# Side-chain swaps in a nanobody directed at QueH

A phenylalanine on a helix, set among hydrophobic neighbors and bordered by charged residues, marked the nanobody's site on the epoxyqueuosine reductase QueH of Thermotoga maritima. All structures were computed, and the changes in binding are predictions that no experiment has checked.

Target sequence: MGTVLIHVCCAPDLLTTIFHVRDAEFFFYNPNIQPLSEYEKRREAVDKVANHFSLNVRYGEYSTEEIRKWYTAVKDYKDLGEGSKRCERCISFLLERTAQEARKRGHESFSTTLLASPRKNLPMIENIGKTIEEKYGVKFFFKNFRKGGAYQEGVRLSKELGIYRQNYCGCVFSLLERREKHAEISRKRGHM

Starting nanobody: QVQLVESGGGLVQPGGSLRLSCAASGFTFSIHLMIWVRQAPGKGPEWIAYILGSYTDYRDDSTKGRFTISRDNAKNTLYLQMTSLKPEDTALYYCARANPVRLTLLYRGPGTQVTVSS

Co-folded model of the target and the binder:
């Protein structure tokens, strides 16, 4: 089994993932994360984990051009809500770029820390990974990274290391939906 | 300074048991991956088991079911309980602090010799 290139969405999921992988390199690539300040918090948290455990992490492009490419990939589904086709397209975009990087660098396979997330649909991610595998000829390494107590220990390590924990998926559409829902609740409470 | 000191090795008959200890100092023991590795004469190093927090994993062949890794964070001590020892278990056993992905040994102790004679 050659080296797997693992897409990193965030530090908490990285901490859970490291229990289940050997011979891995990591790729922090997330043009989907907005605003810039949130991206920087997540990047700093990943860097902290990488330094603590001496992990090999490559940081992907976060530029206006990459953000525009991401936006173009998801914009037609922007109003469908979190967990919908929008999120499928977002994950497809991230994993496609990860597979391309894996092929470019000679990795045998690719995967994602999203498989450690308790809020993600693992069968959906598996289907996306398999589709990309066929398209690019790079194996998708599928595993439920939460198993074996890894999630609980990842949470413990996150707290002990003082790792920033995000409170939304990261994309601008998810952020706006969360803010609008909160404003709606406040308006209802304020009229009562 | 990171220090790791093993003890508990010795000469034992086949079928016997030993408990190895590894006293750790100079770092926050509870938040690092600790690993037992052995090296028999004329052979390369072979990892046996590791522990991070309470999460454990074992090499899946010759030692699974006979060896048990554990830790006591209050005493900064790592343990390896060995049972049903075989002549092929004869080796220098050492503990190390490792990265969790490649199991690269970042710091290691000098080791304790285990000899299983038959």

Residues were numbered sequentially along each chain, without an antibody numbering scheme. Each variant was compared with the parent sequence, meaning the best design up to that point.

## 1. His32Leu/Arg102Asn

Binder His32 in CDR1 rested against target His52, while Arg102 in CDR3 formed salt bridges with target Asp23 and Glu25. Swapping both left computed binding about level, and the parent sequence was retained. Leu32 only grazed His52 and Asn102 had no lasting partner, but binder Arg97 and Asn99 gained hydrogen bonds to the target backbone, which may have offset the losses.

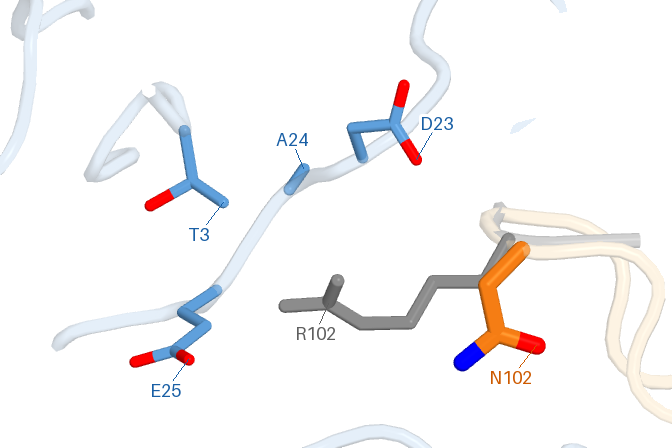
Arg102Asn near target Asp23 and Glu25, with the old side chain gray, the new one orange and target residues blue. The close-ups each come from a single predicted structure, whose polar contacts are dashed; the description keeps to bonds found in a majority of the models.

## 2. Pro100Ile

In CDR3, binder Pro100 lay against target Ile18, Phe53 and Leu55, and its backbone hydrogen-bonded to Arg22. The variant was predicted to bind about equally well and was not kept. Ile100 touched target Ile18, Phe19 and Phe53, suggesting that this hydrophobic patch could accept another nonpolar shape.

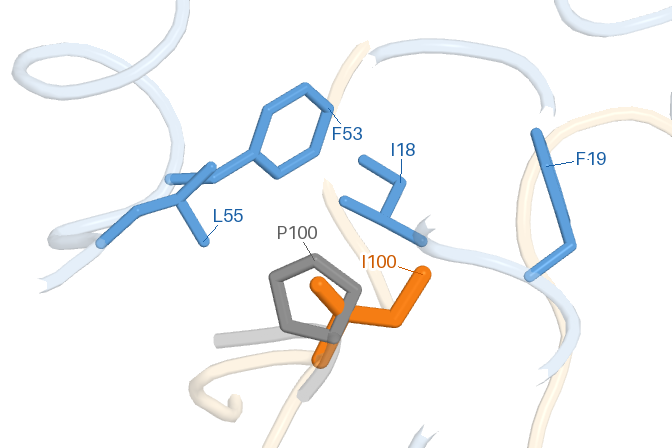
Pro100Ile with target Ile18, Phe19, Phe53 and Leu55.

## 3. Ile31Gln/His32Gln

Binder Ile31 contacted target His52, Leu157 and Glu160, and its CDR1 neighbor His32 also touched His52. The double swap came out even in the prediction, so the parent sequence stood. Gln31 hydrogen-bonded to the backbone of target Glu160, and Gln32 to His52. Such bonds replace ones made with water, which may be why they brought no net gain.

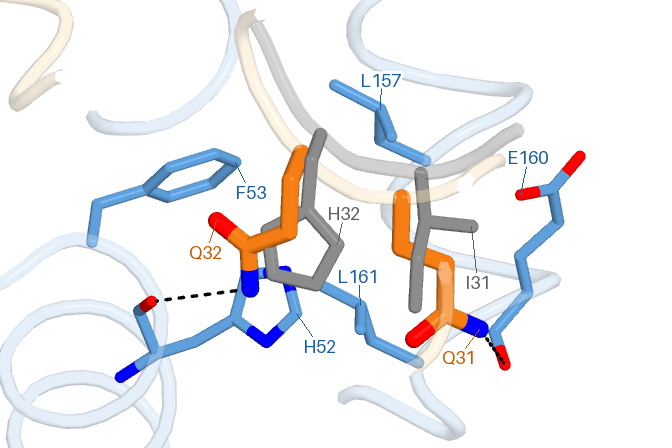
Ile31Gln/His32Gln with target His52, Leu157, Glu160 and Leu161.

## 4. Leu52Lys/Val101Leu

Binder Leu52 in CDR2 sat against target Phe19, Phe53 and Leu157, and Val101 in CDR3 against target Arg22, Ala24, Phe26 and Leu55. This variant was predicted to bind far worse and was dropped. The nanobody could no longer be placed reliably. A charged lysine among hydrophobic residues was a plausible cause, but the larger Leu101 could also have contributed.

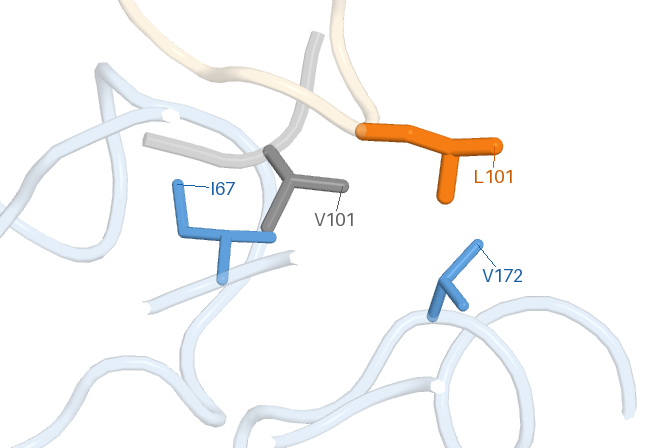
Val101Leu, with the old binder laid onto the new pose, near target Ile67 and Val172.

## 5. His32Tyr/Pro100Val

These swaps replaced binder His32, next to target His52, and Pro100, on the patch around target Phe53. Computed binding went down, and neither was kept. The modeled arrangement was too uncertain for contacts to explain the decline. The earlier tolerance of Ile100 cast some suspicion on the bulky tyrosine, although neither swap was tested alone.

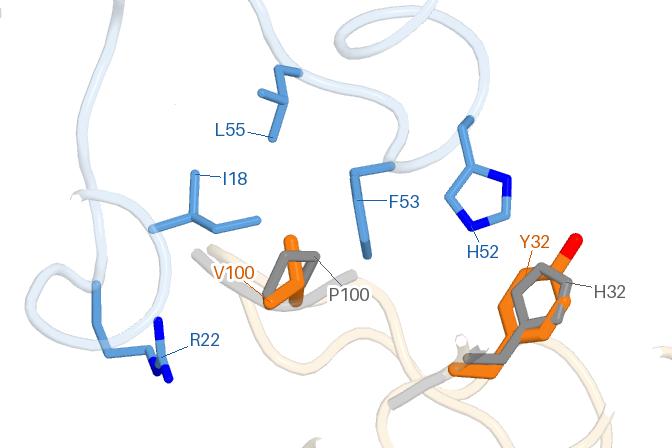
His32Tyr/Pro100Val with target Ile18, Arg22, His52, Phe53 and Leu55.

## 6. Tyr50Arg/Leu106Ser

Binder Tyr50 in CDR2 leaned on target Arg22 and hydrogen-bonded to it, whereas Leu106 in CDR3 only brushed target Ser54. Predicted binding hardly moved, leaving the parent sequence in place. Arg50 bonded to the backbone of target Phe19 but brought a positive charge close to Arg22, and Ser106 made no stable contact. Binder Arg102 lost its salt bridges while Trp47 and Tyr55 gained packing, so the effects may have canceled.

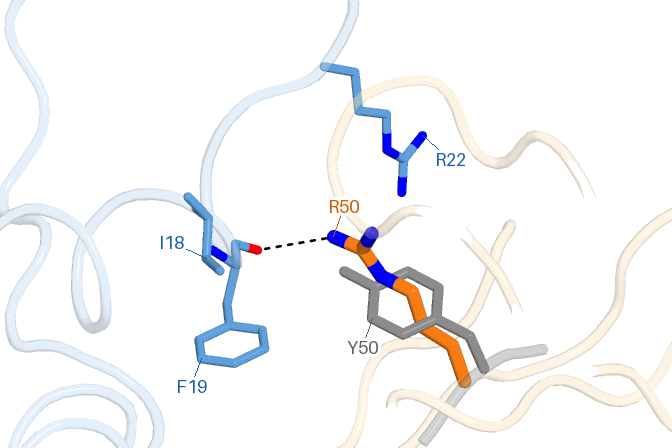
Tyr50Arg with target Ile18, Phe19 and Arg22.

## 7. Val101Tyr

Binder Val101 nestled among target Arg22, Ala24, Phe26 and Leu55. With tyrosine there, the nanobody was much less likely to bind, by the model, and the swap was discarded. No dependable binding geometry emerged. The large ring probably did not fit a space suited to valine, a reading also compatible with the variant containing Leu101.

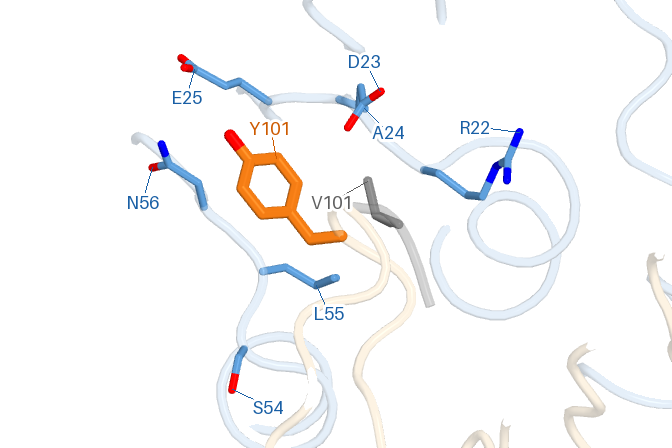
Val101Tyr with target Arg22, Asp23, Ala24, Glu25 and Leu55.

## 8. Leu106Thr

Binder Leu106 made only glancing contact with target Ser54. Threonine left computed binding essentially unchanged and was not adopted. It found no consistent partner, and together with the earlier serine swap this suggested that the position contributed little to the interface.

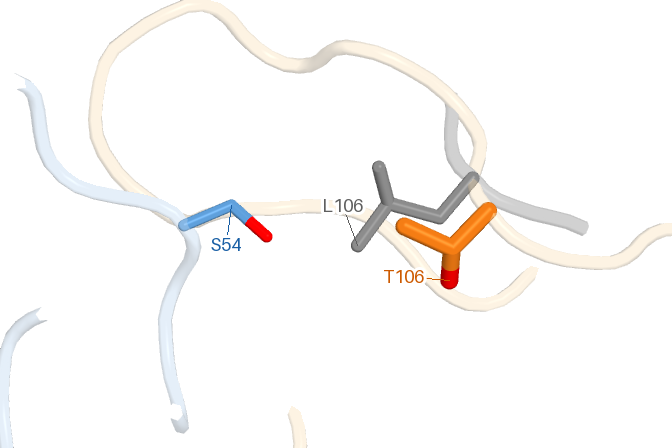
Leu106Thr beside target Ser54.

## 9. Ile31Tyr

Binder Ile31 touched target His52, Leu157 and Glu160 and made a backbone hydrogen bond to His52. The tyrosine variant came out behind in the prediction and was set aside. Tyr31 reached target Leu161 and bonded to the Glu160 backbone, but left Leu157. Binder His32 also lost its contact with His52, and binder Leu52 came away from Phe53 and Leu157, suggesting that the ring disturbed neighboring packing.

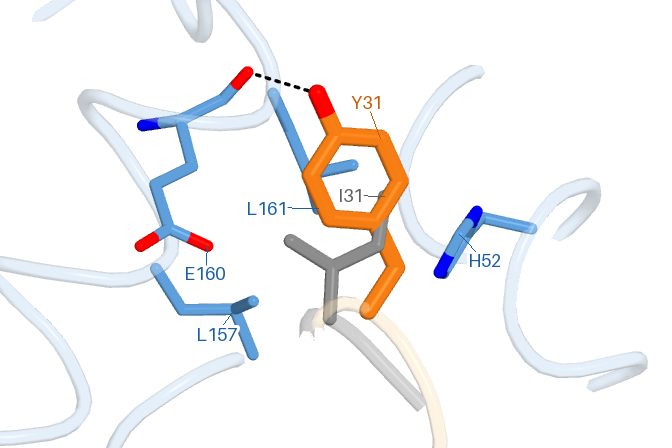
Ile31Tyr with target His52, Leu157, Glu160 and Leu161.

## 10. Ser54Tyr

In CDR2, the binder's Ser54 hydrogen-bonded to target Glu153 through both backbone and side chain. The swap was predicted to diminish binding and was not carried forward. Tyr54 kept the backbone bond and lay against Glu153, but the side-chain bond disappeared, as did the contact of binder Pro100 with target Ile18. An aromatic ring was probably a poorer partner for the carboxylate.

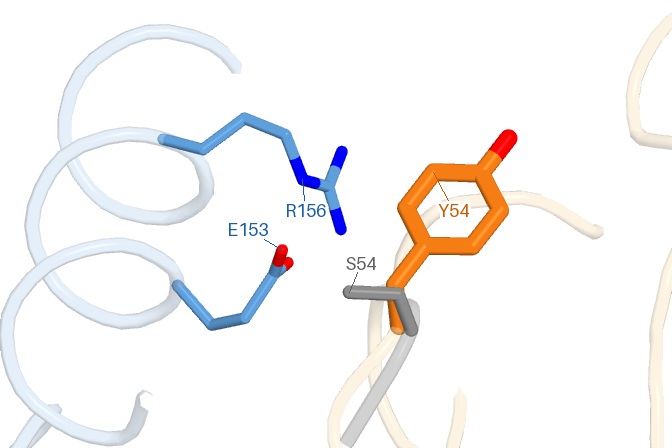
Ser54Tyr with target Glu153 and Arg156.

## 11. Ser30Glu

The backbone of binder Ser30 in CDR1 hydrogen-bonded to target Arg156. Computed binding fell with glutamate, and the parent sequence remained. That bond was lost, and Glu30 lay near target Glu160, making repulsion between the negative charges a likely cause.

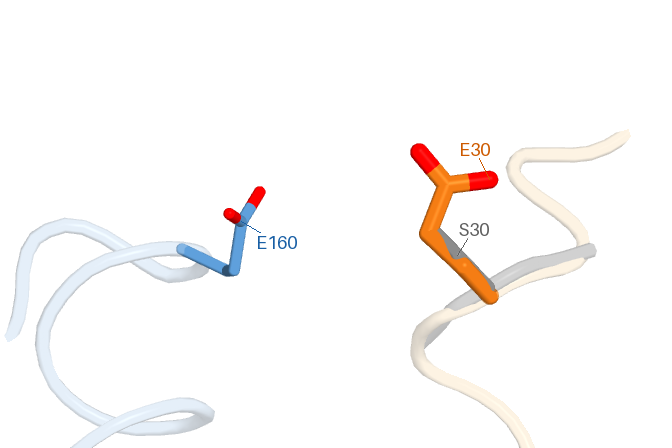
Ser30Glu beside target Glu160.

## 12. Tyr55Ile

Binder Tyr55 in CDR2 contacted target Phe19 and Gly148 and hydrogen-bonded to the Phe19 backbone. The isoleucine variant was predicted to bind better and became the parent sequence. Ile55 gave up the hydrogen bond, stayed on Phe19 and now met target Gly149 and Glu153. A compact branched side chain may have fitted this surface more closely, since glycines leave the backbone exposed.

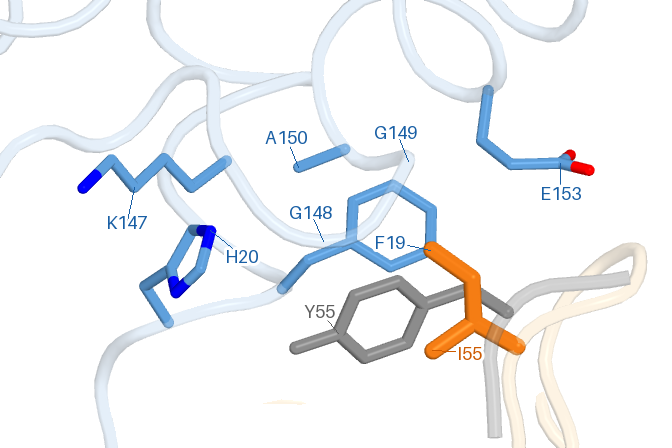
Tyr55Ile with target Phe19, Gly148, Gly149 and Glu153.

## 13. Asn99Lys/Arg102Met

In the new parent sequence, CDR3 residue Asn99 lightly touched target Phe53 and Ser54, and Arg102 formed a salt bridge with target Glu25. Computed binding dropped sharply, and both swaps were rejected. Lys99 bonded to the backbone of target His52 and pressed on Phe53 and Ser54, while Met102 lay against Asp23 with no charge to pair. Binder His32, Leu52 and Ser54 all lost contacts, hinting at a wider shift that could not be assigned to either swap.

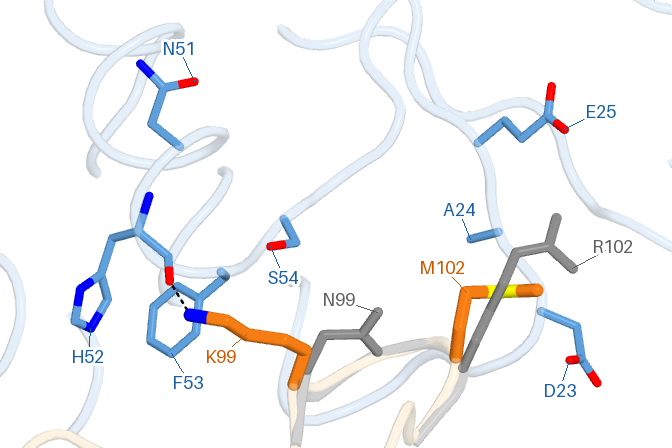
Asn99Lys/Arg102Met with target Asp23, Glu25, His52, Phe53 and Ser54.

## 14. Leu52Met/Ser54Arg

Binder Leu52 occupied the patch formed by target Phe19, Phe53 and Leu157, and binder Ser54 hydrogen-bonded to target Glu153. The pair was predicted to boost binding and joined Ile55 in the parent sequence. Met52 touched Ile18 and both phenylalanines, Arg54 formed a salt bridge with Glu153, and binder Ser30 gained a hydrogen bond to target Glu160. Either methionine's flexible reach or the new charge pair could have been responsible.

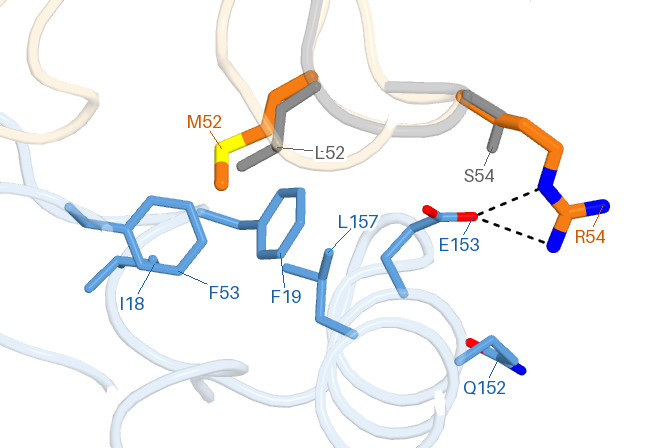
Leu52Met/Ser54Arg with target Ile18, Phe19, Phe53, Glu153 and Leu157.

## 15. Ile31Thr

Binder Ile31 now rested on target Phe53, Leu157, Glu160 and Leu161, having lost its backbone bond to His52. Threonine came out slightly ahead in the prediction and was carried forward. Thr31 bonded to target His52 through backbone and side chain while still touching Leu157, Glu160 and Leu161, and binder His32 engaged His52 again. A small branched residue with a hydroxyl seemed to suit this partly polar surface.

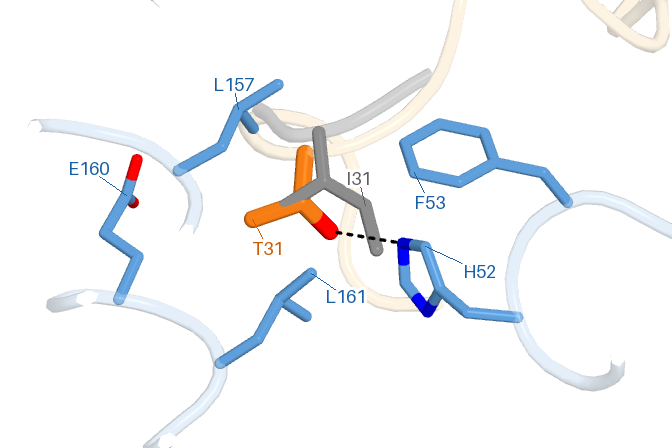
Ile31Thr with target His52, Phe53, Leu157, Glu160 and Leu161.

## 16. Met52Val

Binder Met52 spanned target Ile18, Phe19 and Phe53. The valine variant was predicted to bind far worse, so methionine stayed. Val52 kept contact only with Phe19. Although hydrophobic, it was probably too short to fill a patch that leucine and methionine could both reach across.

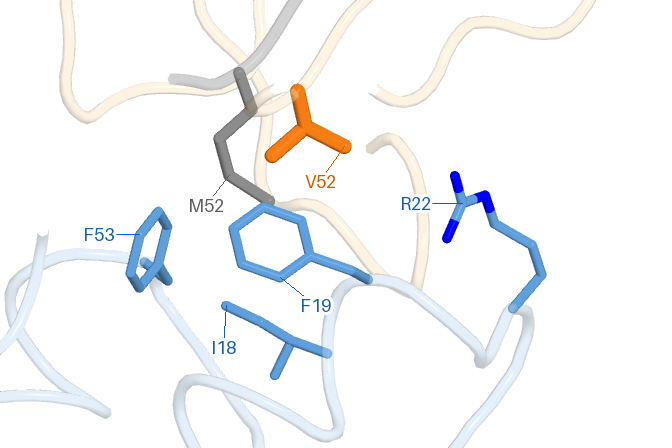
Met52Val with target Ile18, Phe19, Arg22 and Phe53.

## 17. Arg54Ser

In the parent sequence, binder Arg54 lay against target Glu153 and bonded to it through the backbone, but lacked the earlier salt bridge and sat near the like-charged target Arg156. Restoring serine made no clear difference to computed binding, and arginine was retained. Ser54 regained its side-chain hydrogen bond to Glu153. The tie suggested that Met52 had supplied most of the gain in variant 14, although Thr31 had since been added.

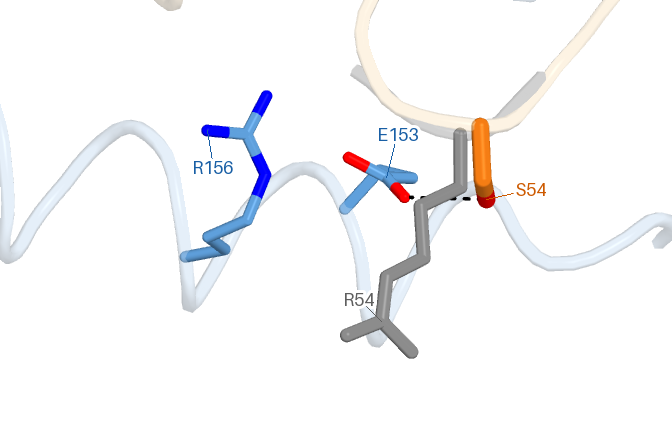
Arg54Ser with target Glu153 and Arg156.

## The best design and what the predictions favored

The best design was variant 15, which carried Ile31Thr/Leu52Met/Ser54Arg/Tyr55Ile. It was predicted to bind far better than the starting nanobody, and its interface was modeled with confidence.

Final nanobody: QVQLVESGGGLVQPGGSLRLSCAASGFTFSTHLMIWVRQAPGKGPEWIAYIMGRITDYRDDSTKGRFTISRDNAKNTLYLQMTSLKPEDTALYYCARANPVRLTLLYRGPGTQVTVSS

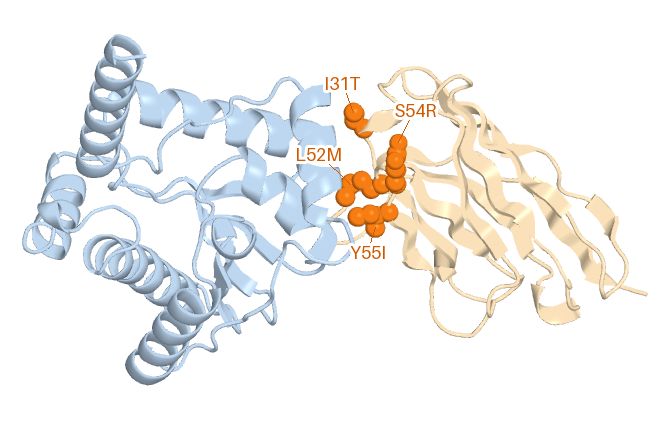
The final complex, with the target pale blue, the binder pale orange and side chains that differ from the start as orange spheres.

The predictions favored nonpolar side chains of suitable length over target Ile18, Phe19 and Phe53. That meant a long, flexible methionine at binder position 52, isoleucine in preference to tyrosine at 55, and proline or isoleucine at 100. Beside them, a small valine at 101 suited target Phe26 and Leu55.

Around that core, the models favored polar partners: serine at binder position 30 near target Glu160, threonine by a slight margin at 31 for target His52, and serine or arginine at 54 for target Glu153. Binder His32 and Arg102 added contacts but were replaceable in some combinations, and position 106 appeared to matter little.

The predictions argued against shortening binder position 52 to valine, placing tyrosine at 31, 54 or 101, and putting a negative charge at 30. They also disfavored Leu52Lys/Val101Leu, His32Tyr/Pro100Val and Asn99Lys/Arg102Met as pairs. Extra hydrogen bonds alone did not reliably raise computed binding, which appeared to depend more on covering the hydrophobic patch without disturbing its neighbors.